# Fitting a minibinder to a MarR regulator

The starting design is a 90-residue helical minibinder, and its target is a MarR family DNA-binding transcriptional regulator from Planifilum.

Target: MNSRLAAIQEFESTLRVVFRSIHKDLSDLLGDQMTMAEYHVLKILHRDGSLRITDLAHDLGVSLSHVTNVTDRLEDKGWVVRRRSERDRRSVELHITEAGRKRMDQLLREKEKYFQEKLSSLPTETIHTLNDLLKRLI

Starting design: SRRELRRAVVRFRQRYRRILRERGEEPSPETEEGFDFVLFLIDMLIDDGDRNVRALVLFVRIAFLAFFDPRDPLLRREFERMVREFERAN

Structure prediction before any mutation:
């Protein structure tokens, strides 16, 4: 009983350490040139190309003023531009630029490399076993 | 999908904030940071097209253990509500 409780407590601690380590490493991939808020906006625009500012605020679950501040910084970096919609001039759209798309493509490649490297000491069979064990927690 | 999971977490955060504010309280800085971490990891790690509900729920349960205080009963209750709502909708 105490041995099982200790193992469960160790598992919870291990999860905390691993997830916080991954968070730190992925934050480091962003470096000092992009904040988490900027990444969130750029990722959605990378997927969609453009989006109305109000829809973006809704998707991120943040205030319109927050998105506007983030957008200002992204525009200053040349990664997005603001445009009025030709269809509805009352609507302001954000558009990802070529520079923004290139930056995001680079980040996606770095993320792929990160996981390849992080798991590089594990044989493929061990990775499969880990996946199977984690799935039992569903 | 990632978008639906992200929205579920955002609604959970907003509901938790509302309940605390009705009591004259605010979420701790640590709890707010936990939400930021979870949303960041959803955006970085989960593909837009992932529709495996069980895997998405596993992810958010592990993230909850990693970033939130398990001794906060309101937080745990509202988390479980979010999971049930997400499973029902997907």
């Amino acid at each position: 009983m105490n041995s099982r409780l200790a193992a469960i407590q160790e598992f919870e601690s291990t999860l905390r350490v691993v997830f916080r380590s991954i968070h730190k490493d992925l934050s480091d991939l962003l470096g000092d040139q992009m904040t988490m808020a900027e990444y969130h906006v750029l990722k959605i625009l990378h997927r969609d190309g453009s989006l109305r500012i109000t829809d973006l605020a809704h998707d991120l679950g943040v205030s319109l003023s927050h998105v506007t501040n983030v957008t200002d910084r992204l525009e200053d970096k040349g990664w997005v531009v603001r445009r009025r919609s030709e269809r509805d001039r009352r609507s302001v759209e954000l558009h990802i630029t070529e520079a923004g798309r290139k930056r995001m493509d680079q980040l996606l490649r770095e993320k792929e490399k990160y996981f390849q490297e992080k798991l590089s000491s594990l044989p493929t069979e061990t990775i499969h076993t880990l996946n199977d064990l984690l799935k039992r927690l569903i | 999908s990632r978008r639906e999971l992200r929205r579920a977490v955002v609604r959970f955060r907003q509901r938790y904030r509302r309940i605390l504010r009705e009591r004259g309280e605010e979420p701790s800085p640590e709890t707010e940071e936990g939400f930021d971490f979870v949303l960041f990891l959803i955006d970085m790690l989960i593909d837009d097209g992932d529709r495996n509900v069980r895997a998405l729920v596993l992810f958010v349960r592990i993230a909850f253990l990693a970033f939130f205080d398990p001794r906060d009963p309101l937080l745990r209750r509202e988390f479980e509500r979010m999971v049930r709502e997400f499973e029902r909708a997907n």

The binder's helix 2 lies across the target's H23, L26, M36, Y39 and H40. Helix 3 covers the target's L15, F19 and C-terminal end, while helix 1 sits near H40, K43 and R47.

All structures and binding outcomes here come from computer modelling, not from measurement. Each design makes one swap in the parent, the best design up to that point.

## A loop residue and the middle of helix 2

What does F68→Y do? This binder loop residue only grazes the target's R16.

Result: The swap is predicted to be harmful, and no reliable bound pose emerges. So faint a contact doesn't explain why an added hydroxyl matters.

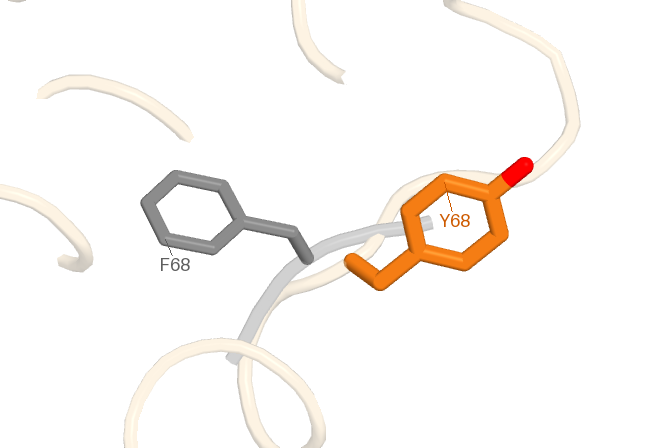
F68→Y, with no target residue near enough to draw; close-ups show the old side chain in gray, the new one in orange and target residues in blue. In every panel, a dashed line is a polar contact in that particular model; only those that persist from model to model count as bonds in the text.

How does D43→G fare? On helix 2, D43 rests against the target's Y39 and H40, hydrogen-bonds to H40 and makes a backbone hydrogen bond with K43.

Result: Computed binding goes down sharply, leaving the pose uncertain. Glycine probably costs both side-chain packing and helix stability.

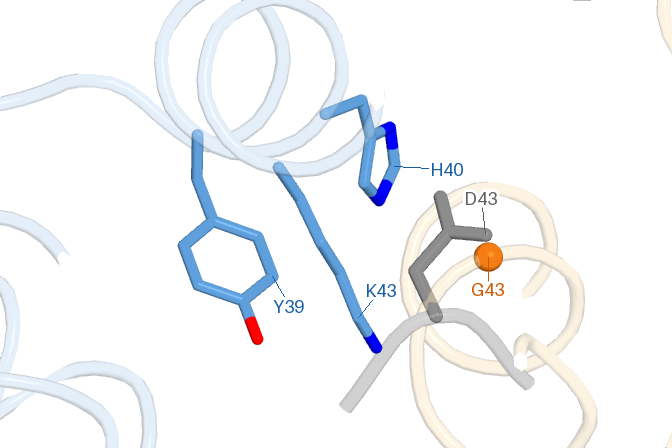
D43→G with the target's Y39, H40 and K43.

What about L39→K, a turn earlier? The leucine brushes the target's H40.

Result: This is expected to reduce affinity greatly, and the model cannot place the binder with confidence. Leucine may support the binder's own fold, or a positive charge may sit poorly near H40.

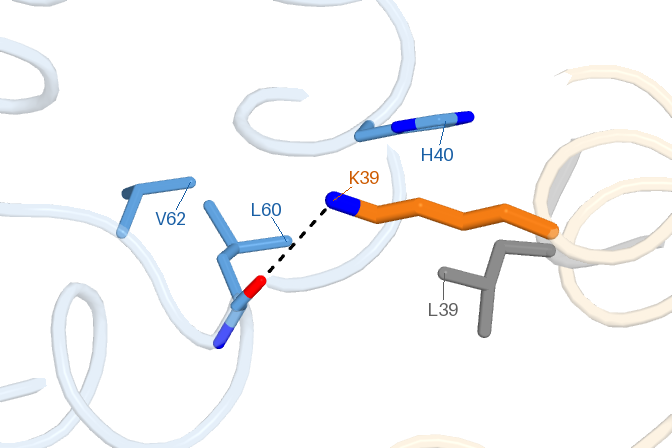
L39→K with the target's H40, L60 and V62.

And I42→D? Also on helix 2, I42 makes only glancing contact with the target's K43.

Result: The swap is predicted to be very harmful, with no dependable pose. Aspartate is a poor helix former and costly to bury, so the trouble may lie within the binder.

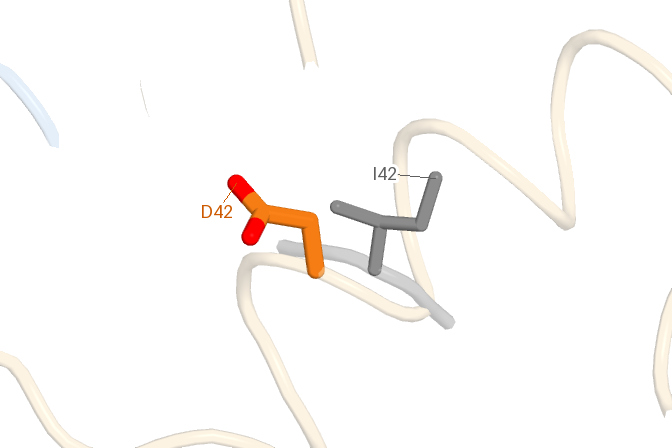
I42→D, with no target residue close enough to show.

## Across the three helices

What happens with V10→I on helix 1? V10 has no consistent contact with the target.

Result: It is predicted to be harmless but no help, so the starting design remains the parent. Isoleucine just reaches the target's L60, apparently too lightly to matter.

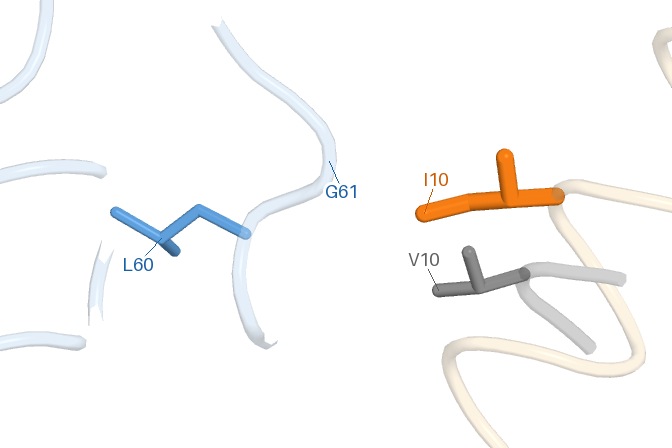
V10→I with the target's L60 and G61.

How does D43→L compare? It replaces the aspartate that lies on the target's Y39 and hydrogen-bonds to H40.

Result: Computed binding goes up, and this design becomes the parent. L43 packs against the target's Y39, H40 and K43 and keeps the backbone hydrogen bond. The binder's R6 now leans on H40 instead of hydrogen-bonding to it. Covering these rings with a nonpolar side chain seems worth more than the lost polar bonds.

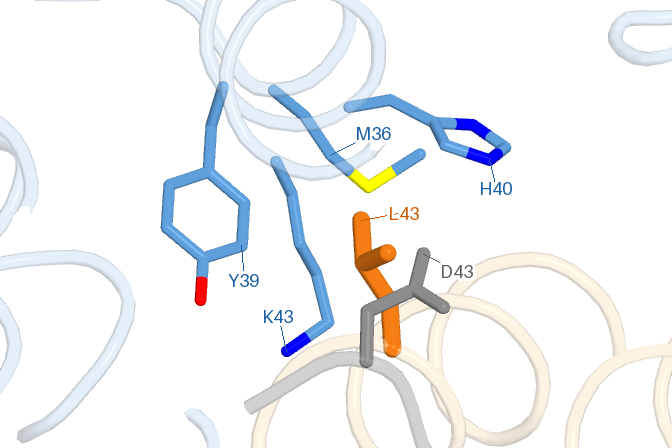
D43→L with the target's M36, Y39, H40 and K43.

What does L65→M bring to helix 3? L65 makes a backbone hydrogen bond with the target's R16.

Result: Expected affinity is essentially unchanged, and leucine stays. Methionine skims the target's L15 and R16, and the binder's A66 loses a backbone bond to R20. Either nonpolar side chain appears to serve here.

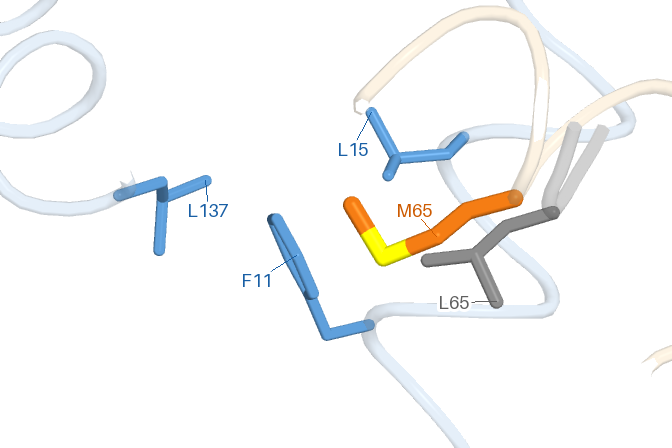
L65→M with the target's F11, L15 and L137.

Does D36→E change anything? This helix 2 aspartate has no steady partner on the target.

Result: Computed binding holds about level, so the parent stands. Glutamate grazes the target's M36, which offers no charge to pair with.

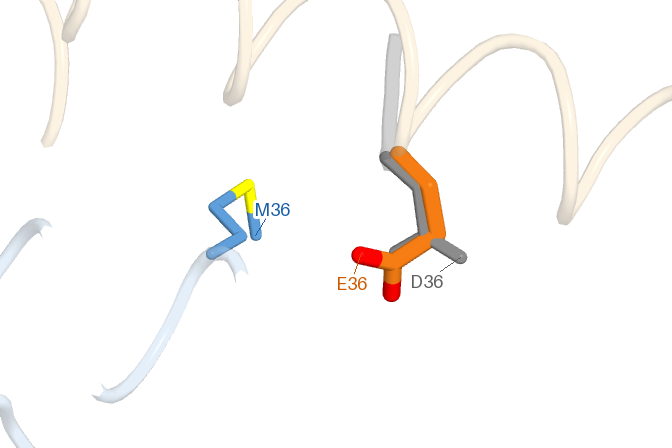
D36→E with the target's M36.

## Around the target's F19, R47, Y39 and L137

How does A66→D play out? At the end of helix 3, A66 sits on the target's F19 and makes a backbone hydrogen bond with R20.

Result: The swap is expected to reduce affinity severely, and no trustworthy pose remains. The nearby target arginines might look inviting for an acid, but the spot against F19 probably suits something small and nonpolar.

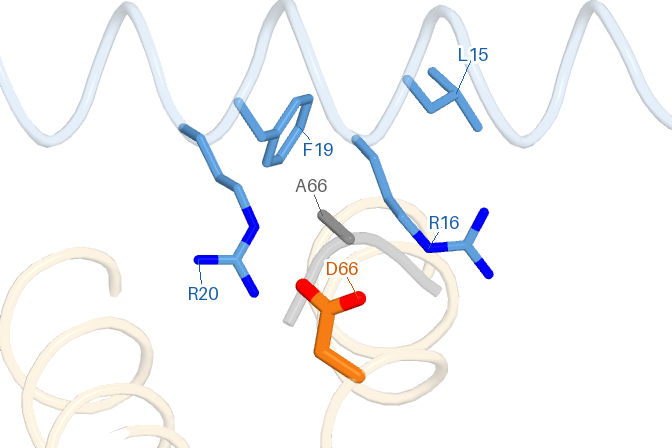
A66→D, laid onto the earlier design's pose, with the target's L15, R16, F19 and R20.

What follows from D48→Q? In the loop after helix 2, the binder's D48 lies against the target's R47 and forms a salt bridge with it.

Result: Computed binding falls steeply, and the binder's placement becomes unclear. Neutral glutamine cannot make the salt bridge, which is the likely loss.

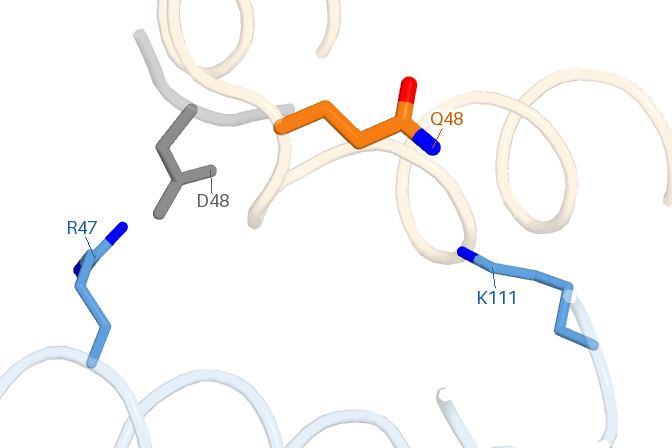
D48→Q, laid onto the earlier design's pose, with the target's R47 and K111.

What about L43→F? The parent's leucine nestles against the target's Y39, H40 and K43.

Result: This is predicted to be very harmful, and the model settles on no convincing complex. With glycine poor, aspartate intermediate and leucine best, the site seems to favor a medium-sized nonpolar group, and a rigid ring may not fit.

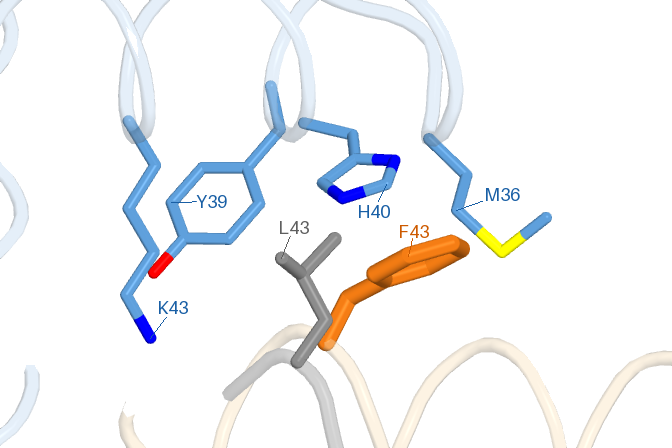
L43→F with the target's M36, Y39, H40 and K43.

And L58→F on helix 3? L58 rests on the target's terminal L137 and I138.

Result: Expected affinity drops heavily, with no reliable pose. Phenylalanine may crowd the target's terminus or the binder's own helices. The parent still differs from the start only by D43→L.

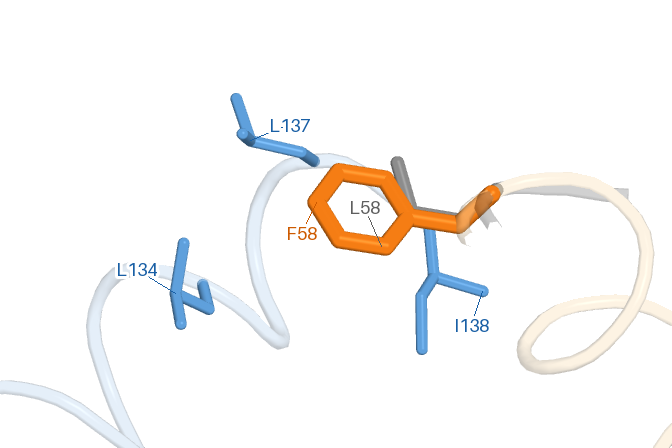
L58→F, laid onto the earlier design's pose, with the target's L134, L137 and I138.

## The rim of the interface

What does R2→Y do at the start of helix 1? R2 sits close to the target's K43 and R47, which share its positive charge.

Result: The swap is expected to enhance affinity greatly and is carried forward. Y2 packs against the target's H40 and K43. The binder's R3 gains contact with the target's I44 and a salt bridge to the target's D48, while the binder's I46 gains a backbone bond to K43. Relieved repulsion and added packing probably both contribute.

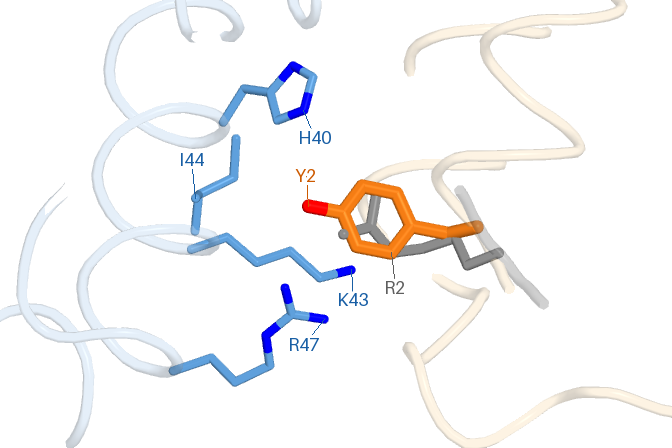
R2→Y with the target's H40, K43, I44 and R47.

How does R54→Q fare on helix 3? R54 lies on the target's I138 and hydrogen-bonds to its backbone.

Result: It is predicted to be harmless, without a gain, so arginine stays. Glutamine hardly reaches I138, but the binder's E33 picks up a salt bridge with the target's R20. Gains and losses across the interface may cancel.

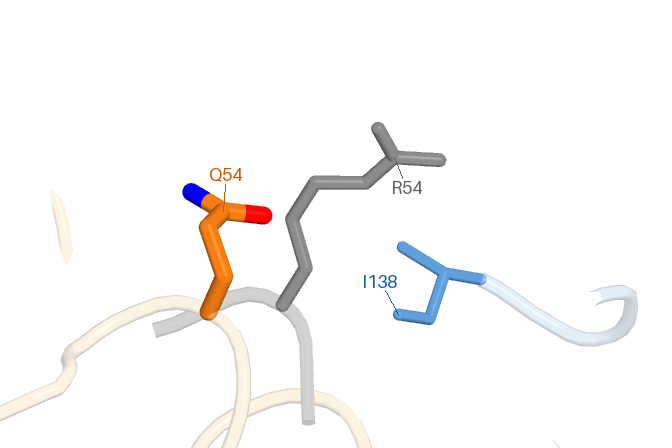
R54→Q with the target's I138.

What happens with A66→M? In this parent, A66 touches the target's F19 and makes backbone hydrogen bonds with R16 and R20.

Result: Computed binding goes down, and alanine is kept. Methionine spreads over the target's L15, R16 and F19, but the bond to R20 disappears. So do the binder's L65 bond to R16 and its R6 contacts with D59 and L60. Extra bulk may nudge the binder out of position, consistent with aspartate also losing to alanine.

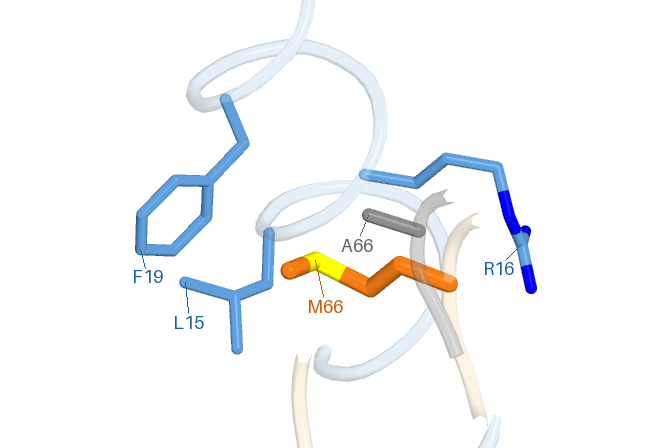
A66→M with the target's L15, R16 and F19.

What comes of F37→R on helix 2? The phenylalanine lies against the target's H23.

Result: The swap is predicted to be helpful and is kept. R37 still packs on H23. The binder's L41 and A63 gain contact with the target's F19, and L65 with E12, while L58 leaves I138 and A66 leaves F19. A small resettling may be responsible, though the contacts give no clear cause.

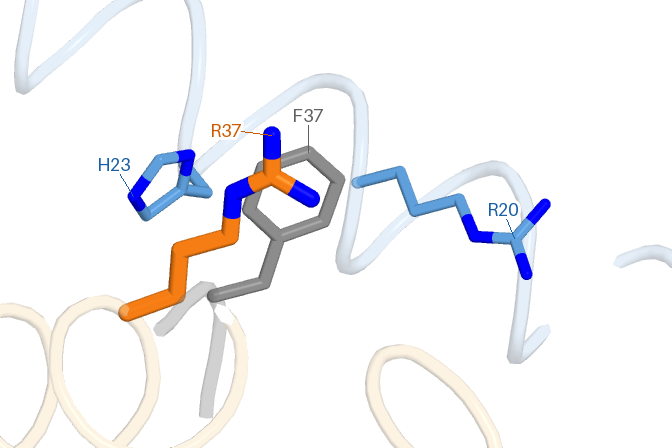
F37→R with the target's R20 and H23.

## The whole interface

The best design combines D43→L, R2→Y and F37→R. Its computed binding is far better than the starting design's, and its interface is modelled with confidence.

Final design: SYRELRRAVVRFRQRYRRILRERGEEPSPETEEGFDRVLFLILMLIDDGDRNVRALVLFVRIAFLAFFDPRDPLLRREFERMVREFERAN

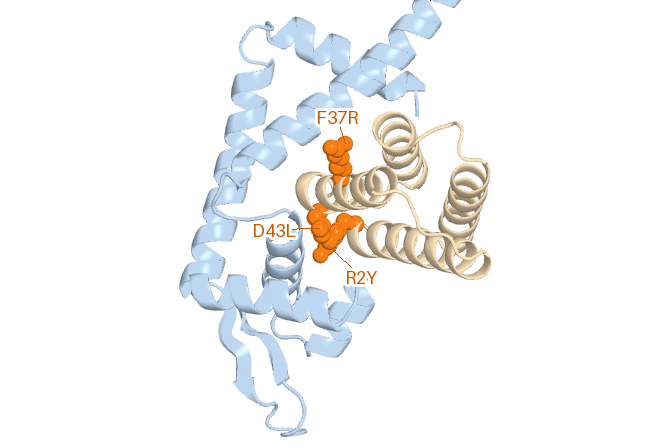
The final complex, with the target in pale blue, the binder in pale orange and the side chains that differ from the start as orange spheres.

For this target, the predictions favor a nonpolar center. The binder's F40, L41, M44 and L45 cover the target's surface around H23 and L26, while F59, I62, A63 and F67 gather around F19. Those roles come from the modelled structure, since none of these residues was swapped.

Around that center, they favor leucine at binder position 43 against Y39 and H40, leucine at 58 against L137, and a small residue at 66. Position 48 does best with an acid facing R47, and arginine outperforms phenylalanine at 37. Tyrosine is preferred at 2, although its packing is not a steady feature of the final model. Positions 10, 36, 54 and 65 tolerate the swaps tried.

They disfavor positive charge at binder position 2 beside the target's K43 and R47, glycine at 43, phenylalanine at 43 or 58, and bulk or charge at 66. They also favor keeping L39, I42 and F68, however little those residues touch the target.